User: The target is the ChsH2 C-terminal OB-fold domain-containing protein from Pseudomonadota.

Target sequence: MQTAESRSPETQAAPSLAVLRCGACGKPTYPASAYGCQYCGAEPERGTVEQMPARGTLRNYVTVHAPLVRDMPPPFVVGEVDFAEGIREEVLLDVASEAELAPGMTVQGVIRADAPCGDRYPLRFVPASQEVQR

Starting nanobody, numbered sequentially: QVQLVESGGGLVQAGGSLRLSCAASGIIFSSFSMAWYRQDPGKQRALVARIFRSGSTNYDDSVKGRFTISRDNAKNTVHLQMNSLKPEDTAVYYCNARFFLGSAGYWGQGTQVTVSS

A model of the two together, with the target as the first chain:
């Protein structure tokens, strides 16, 4: 059986965001949930699920020093990221400190299954140049 | 138990204003991004506005300049100030809370807003 041009398991394509592409208005809803288009309210059956790069522009970030996430030991860094087409999300950043970060830089999603809470929150974000070196 | 309770809906004439409120309990409120969605008859819920933990905001284009989302972390509330209301703003408005990408979200039961011509 042929796979859809798969890669080695360790080098599979970078993580992506699953979005619902609306068949009525053409805009992407994230996450691709059962609620349908977040812009025009069309039924989810009117759209198709597409994969978008988990890559965006970092707006701001903060180091969380309190145990706000169950089983995730502080400190950890959360960033607010602008993705394509108006999608904005708060994400976990996988960096040693804020010294690696600056507003306006490009960040890229990576899978960190071995990180704290990696079984529940494996998607983390890193500076795009750092993703390449790893 | 998580509860989000919306209030402030009602009937208003076009051009008028309403202020929606959402009171949250059962979560550490300051840790969540909060949003308002609305549902037109026969359609699914659509995002109106989101306010992040940082206080930064994101609005649907159709409401920019007319609606303002705000939060009061001391009172565990999020608000939607709706000005210059139009008949097409008629919908059930829902409060939503979410922590970060991939985390579970919570929803209120909704409040009706009706804008008459």
């Amino acid at each position: 059986m042929q796979t859809a041009e798969s890669r080695s398991p360790e080098t599979q394509a970078a993580p992506s965001l699953a979005v619902l592409r609306c068949g009525a208005c053409g805009k992407p809803t994230y996450p691709a949930s059962a609620y349908g288009c977040q812009y025009c309210g069309a039924e989810p059956e009117r759209g198709t699920v597409e994969q978008m790069p988990a890559r965006g522009t970092l707006r701001n970030y903060v180091t969380v020093h309190a145990p706000l996430v169950r089983d995730m030991p502080p400190p950890f860094v959360v960033g607010e990221v602008d993705f394509a087409e108006g999608i904005r999300e708060e994400v976990l950043l996988d960096v040693a400190s804020e010294a690696e970060l600056a507003p306006g830089m490009t960040v890229q999603g990576v899978i960190r299954a071995d990180a704290p809470c990696g079984d529940r929150y494996p998607l983390r974000f890193v500076p795009a140049s750092q993703e390449v070196q790893r | 138990q998580v509860q989000l309770v919306e209030s402030g809906g009602g009937l208003v004439q076009a051009g008028g204003s309403l202020r929606l409120s959402c009171a949250a309990s059962g979560i550490i409120f300051s840790s969540f991004s909060m949003a308002w969605y609305r549902q037109d008859p026969g359609k699914q819920r659509a995002l109106v506005a989101r306010i992040f933990r940082s206080g930064s905001t994101n609005y649907d284009d159709s409401v920019k300049g007319r609606f303002t989302i705000s939060r009061d972390n001391a009172k565990n509330t999020v608000h939607l100030q709706m000005n210059s209301l139009k008949p097409e703003d008629t919908a059930v408005y829902y409060c939503n809370a979410r922590f970060f990408l991939g985390s579970a979200g919570y929803w209120g039961q909704g409040t009706q807003v009706t804008v008459s011509s």

Structures and outcomes here are all computed predictions, with no experimental confirmation.

What does Phe52→Asp do in the binder's CDR2?

Model: The modelled interface deteriorates sharply. Phe52 rests against the target's Glu80, Arg88, Glu89 and Glu90, whereas the Asp variant finds no reliable binding position. Losing the ring and putting a negative charge among glutamates probably both hurt.

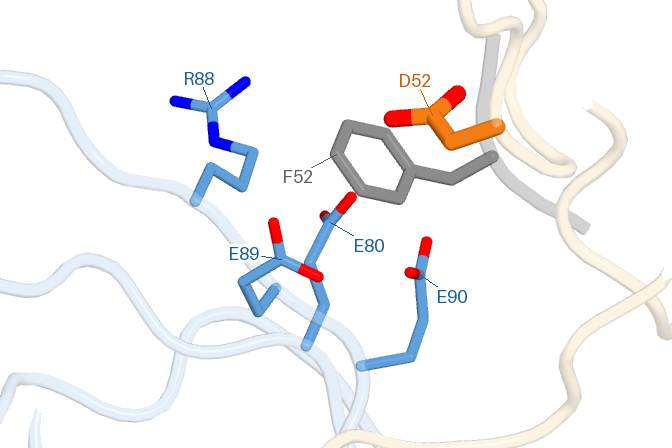
Phe52→Asp beside target Glu80, Arg88, Glu89 and Glu90, with the old side chain gray, the new one orange and target residues blue. Each close-up shows one of several predicted models, with close polar atoms joined by dashes; a bond that most other predictions lack is treated as absent in the text.

User: What about Phe52→Ile together with Phe100→Val in CDR3?

Model: With this pair, the modelled interface deteriorates. Ile52 keeps target Glu80 and Glu90 but loses Arg88 and Glu89, while Val100 trades target Val69 for Val91. The binder shifts, breaking the hydrogen bonds from its Ser56 to target Glu80 and its Thr57 backbone to target Arg88. Neither substitution can be singled out here.

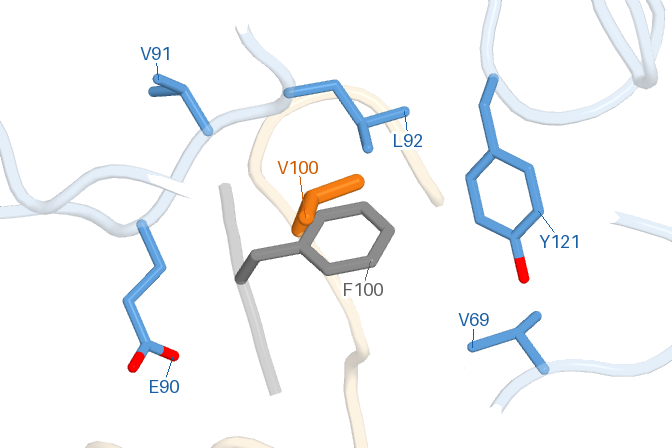
Phe100→Val with target Val69, Glu90, Val91, Leu92 and Tyr121.

User: And Phe52→Gln?

Model: The modelled interface deteriorates. Of the ring's target partners, Gln52 retains only Glu90. The binder moves, and its Thr57 loses the bond to target Arg88. A flexible polar chain seems a poor replacement for a broad, flat surface.

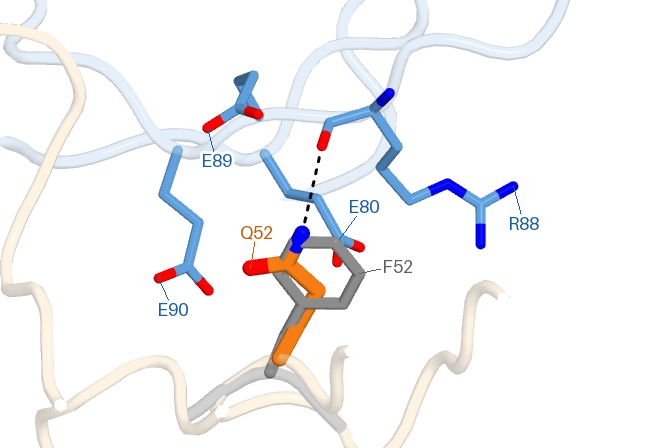
Phe52→Gln with target Glu80, Arg88, Glu89 and Glu90.

User: How does Phe52→Ala fare?

Model: There is a large deterioration in the modelled interface, and no dependable placement emerges. Alanine adds no charge, so removing the ring's packing appears to be damaging in itself.

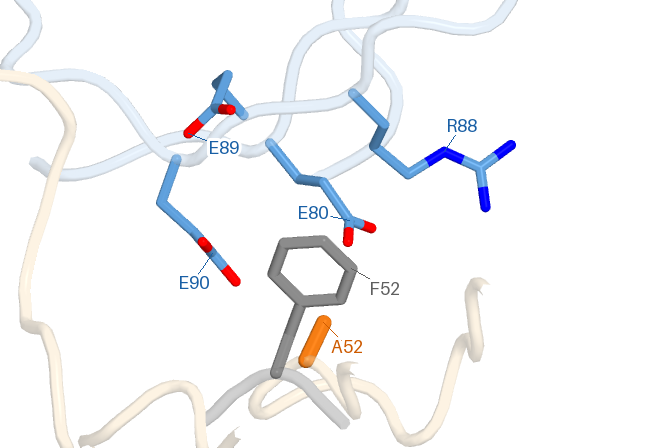
Phe52→Ala with target Glu80, Arg88, Glu89 and Glu90.

User: What happens with Phe52→Val?

Model: The modelled interface deteriorates greatly, again leaving the binder's position uncertain. Valine is hydrophobic, but probably too short to span the target side chains that phenylalanine covers.

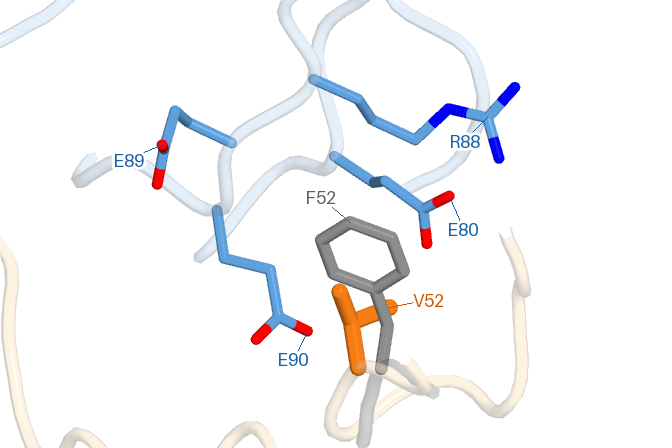
Phe52→Val, laid onto the earlier design's pose, with target Glu80, Arg88, Glu89 and Glu90.

User: What does Ser56→Gln do, further along CDR2?

Model: It makes the modelled interface deteriorate. Ser56 hydrogen-bonds to target Glu80, whereas Gln56 lies against target Arg88 and bonds to that instead. The binder's Thr57 also loses its backbone bond to Arg88, suggesting that the longer side chain disturbs a close-fitting polar network.

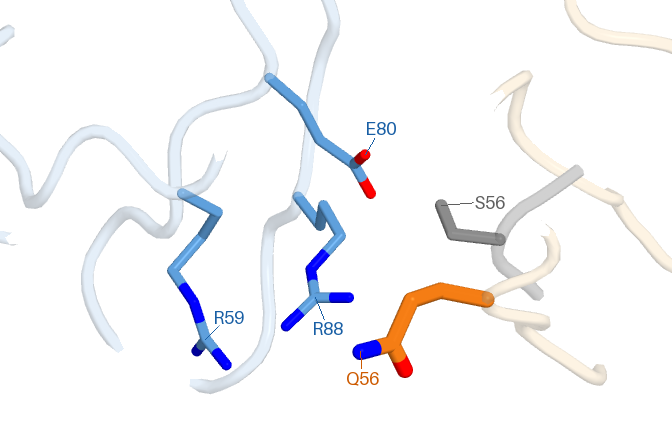
Ser56→Gln with target Arg59, Glu80 and Arg88.

User: And Phe52→Ile by itself?

Model: The modelled interface deteriorates severely, with no trustworthy arrangement of the complex. A branched aliphatic chain apparently cannot stand in for the ring. The milder loss alongside Val100 hints that the second substitution partly compensates, perhaps by allowing the shifted pose.

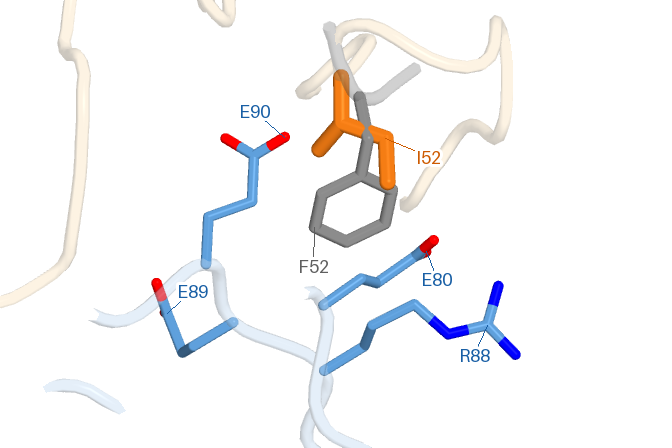
Phe52→Ile with target Glu80, Arg88, Glu89 and Glu90.

User: What about Phe99→Met in CDR3?

Model: The modelled interface improves, and this design becomes the incumbent. Phe99 touches target Leu68 and Val69; Met99 keeps Leu68. Elsewhere, the binder's Arg53 gains target Val78 and its Phe100 leaves target Glu90. Flexible methionine may settle more easily against this hydrophobic loop, though the contacts alone do not explain the gain.

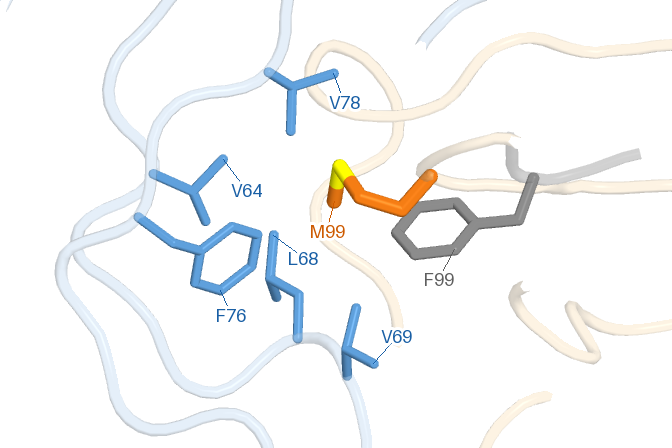
Phe99→Met with target Val64, Leu68, Val69, Phe76 and Val78.

User: How does Ser31→Phe in CDR1 compare with the incumbent?

Model: The modelled interface is essentially unchanged. Ser31 only grazes target Leu68, while Phe31 packs against both Leu68 and Val64. The added hydrophobic contact brings no clear benefit, so Ser31 stays.

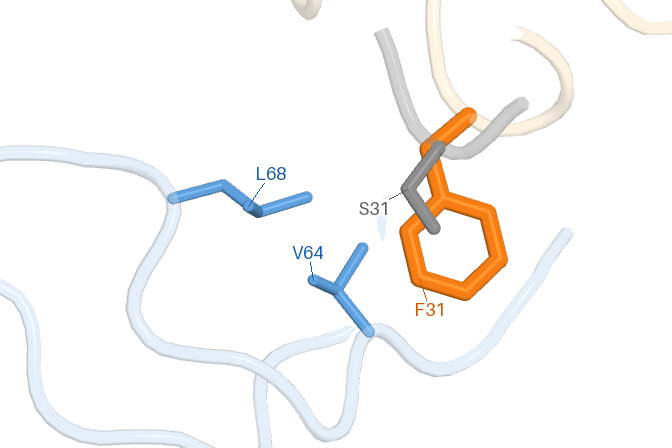
Ser31→Phe with target Val64 and Leu68.

User: And Phe32→Met in CDR1, combined with Ser56→Gln?

Model: Together they make the modelled interface deteriorate. Binder position 32 only skims target Leu68 with either side chain. Gln56 gives up serine's hydrogen bond to target Glu80 and merely brushes Glu80 and Arg88. That fits its earlier showing alone, although Met32 may contribute.

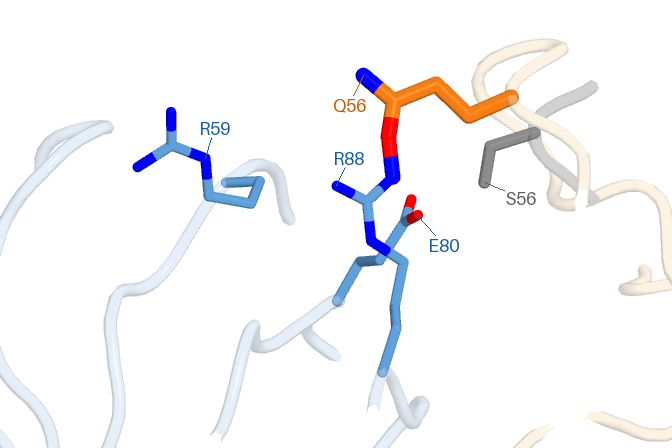
Ser56→Gln with target Arg59, Glu80 and Arg88.

User: What does Asn58→Ile do in CDR2?

Model: It improves the modelled interface and joins Met99 in the incumbent. Asn58 hardly reaches target Gly86 and Arg88, but Ile58 packs against Arg88, plausibly along the nonpolar stretch of its side chain. The binder's framework Gln44 also gains a hydrogen bond to the backbone of target Tyr35.

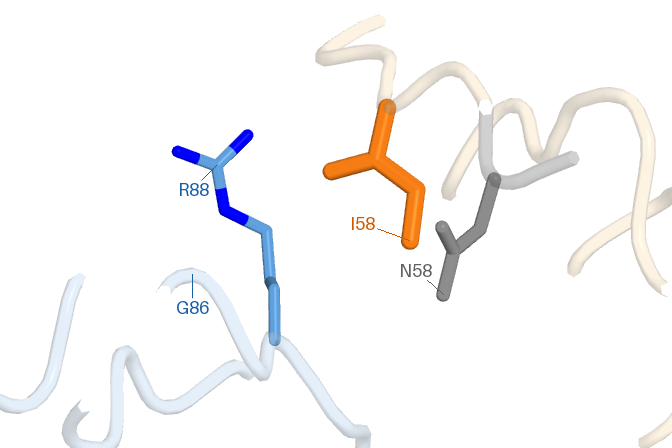
Asn58→Ile with target Gly86 and Arg88.

User: What about Ser31→Phe together with Phe100→Leu?

Model: The modelled interface improves, and both are carried forward. Phe31 now rests on target Leu68, which the binder's Ile28 leaves. In the incumbent, Phe100 touches target Val69, Val78, Val91, Leu92 and Tyr121; Leu100 sits against just Val78 and Glu90. The binder's Gln44 exchanges its bond to target Tyr35 for one to Glu43, and its Ser33 loses a bond to target Glu90.

A smaller residue at 100 may let the loop seat better. However, Leu100 is not tested alone, and Phe31 was neutral in a different background, so the credit belongs to the pair.

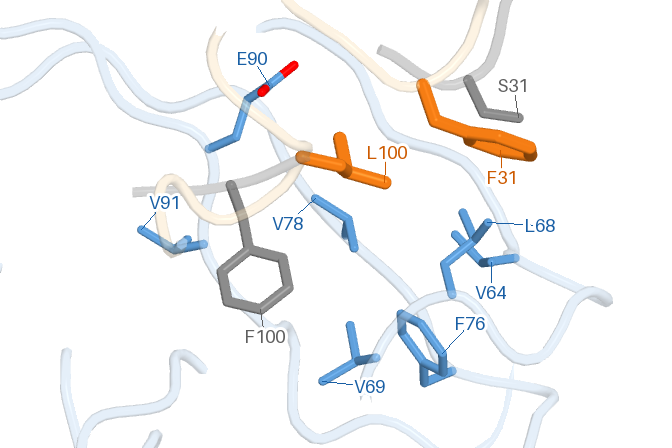
Phe100→Leu and Ser31→Phe with target Val64, Leu68, Val69, Phe76, Val78, Glu90 and Val91.

User: And Ser33→Thr in CDR1 with Ser103→Pro in CDR3?

Model: The modelled interface holds about level, and the incumbent stays. Thr33 faintly touches target Glu90, where Ser33 has no lasting contact. Pro103 loses serine's hydrogen bond and packing with target Tyr121. The binder's Arg53 gains a salt bridge to Glu90, so gains and losses may cancel.

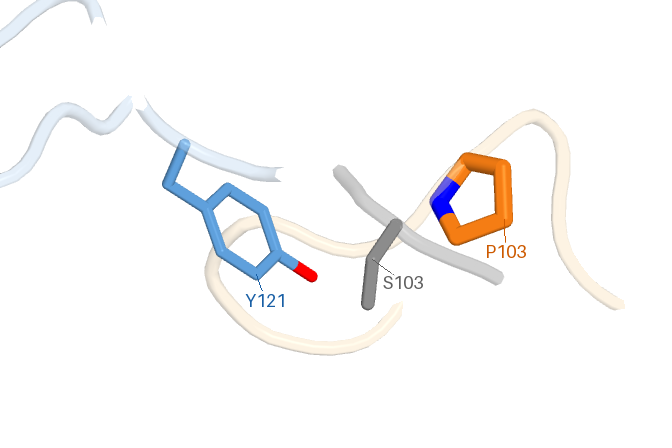
Ser103→Pro with target Tyr121.

User: What does Ser103→Pro do alone?

Model: No real change appears in the modelled interface, so it is not adopted. Proline again drops the contact with target Tyr121, this time without the new salt bridge. Ser103's hydrogen bond therefore looks dispensable.

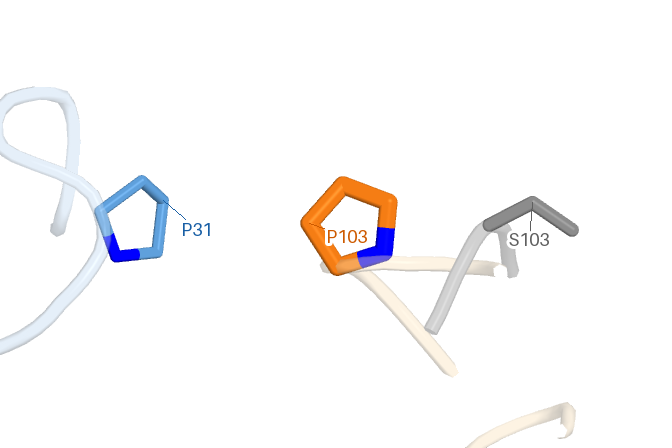
Ser103→Pro with target Pro31, the old binder laid onto the new pose.

User: How about Phe52→His?

Model: The modelled interface deteriorates steeply. His52 still packs against target Glu80 and Arg88, and hydrogen-bonds to Glu90 in place of packing on it. Meanwhile, the binder's Leu101 loses target Val78, Leu92 and Tyr121. The local contacts hardly explain so large a drop, but the smaller, polar ring may alter how CDR3 sits.

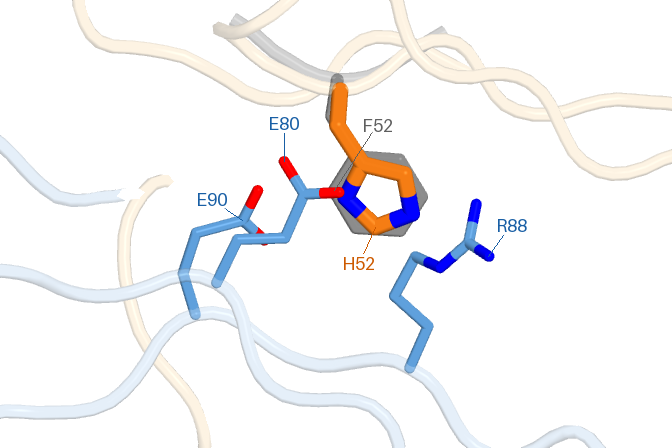
Phe52→His with target Glu80, Arg88 and Glu90.

User: And Phe52→Asn with Ser54→Leu, both in CDR2?

Model: A major deterioration of the modelled interface follows, with no credible docking position. The pair removes both Phe52's ring and the hydroxyl through which Ser54 bonds to target Asn60 and Glu80. The other results at 52 suggest that losing the ring could suffice, leaving Leu54's effect unknown.

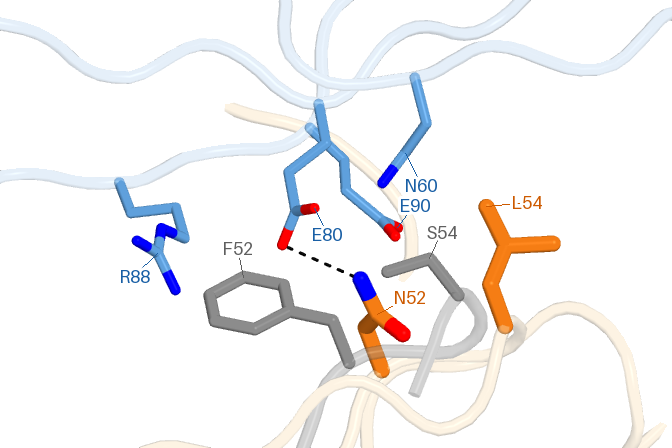
Phe52→Asn and Ser54→Leu with target Asn60, Glu80, Arg88 and Glu90.

User: What does Leu101→Ile do in CDR3?

Model: The modelled interface stays much the same, and Leu101 is kept. Leucine packs against target Val78, Val91, Leu92 and Tyr121. Isoleucine instead meets target Tyr30, Pro31 and Glu89, with a backbone-to-backbone hydrogen bond to Glu90. The loop seems to have alternative placements of similar merit.

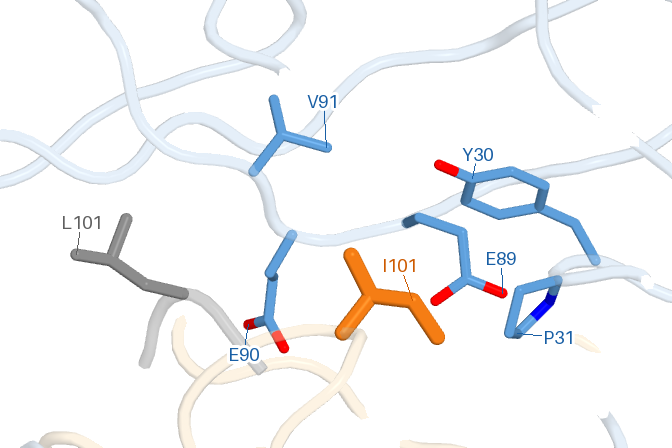
Leu101→Ile with target Tyr30, Pro31, Glu89, Glu90 and Val91, the old binder laid onto the new pose.

User: Which design is best overall?

Model: The one carrying Ser31→Phe, Asn58→Ile, Phe99→Met and Phe100→Leu. Its modelled interface is confidently predicted and greatly improved over the start.

Final sequence: QVQLVESGGGLVQAGGSLRLSCAASGIIFSFFSMAWYRQDPGKQRALVARIFRSGSTIYDDSVKGRFTISRDNAKNTVHLQMNSLKPEDTAVYYCNARMLLGSAGYWGQGTQVTVSS

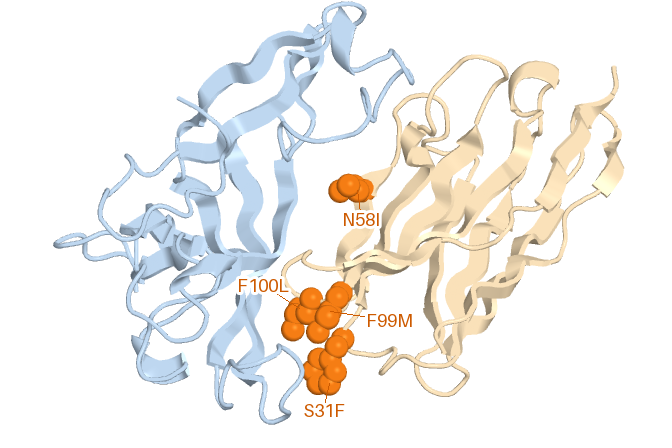
The final complex, with the target pale blue, the binder pale orange and side chains that differ from the start as orange spheres.

User: What does this target want from a binder?

Model: Above all, the predictions favor phenylalanine at binder position 52, lying across target Glu80, Arg88 and Glu90. Although that patch is charged, every replacement tried fares worse, whether polar, acidic or aliphatic. Around the ring, they favor a short hydrogen-bonding serine at 56 and a hydrophobic isoleucine at 58 against target Arg88. Ser54 adds bonds to target Asn60 and Glu80, though its value is not isolated.

In CDR3, the predictions favor nonaromatic hydrophobic side chains: Met99 on target Leu68 and Val69, Leu100 on Val78 and Glu90, and leucine or isoleucine at 101. Leu100 is supported only in combination with Phe31, which also covers target Leu68. Binder position 103 is more permissive, accepting proline.

The final model also has salt bridges from binder Arg98 to target Glu89 and binder Asp61 to target Lys27, plus hydrogen bonds from framework Gln44 and Leu47 to the target loop spanning Gln38 to Glu43. No trial tests these directly.

Going by the predictions, avoid replacing Phe52, lengthening Ser56 to glutamine, or assuming that an extra contact means a better interface.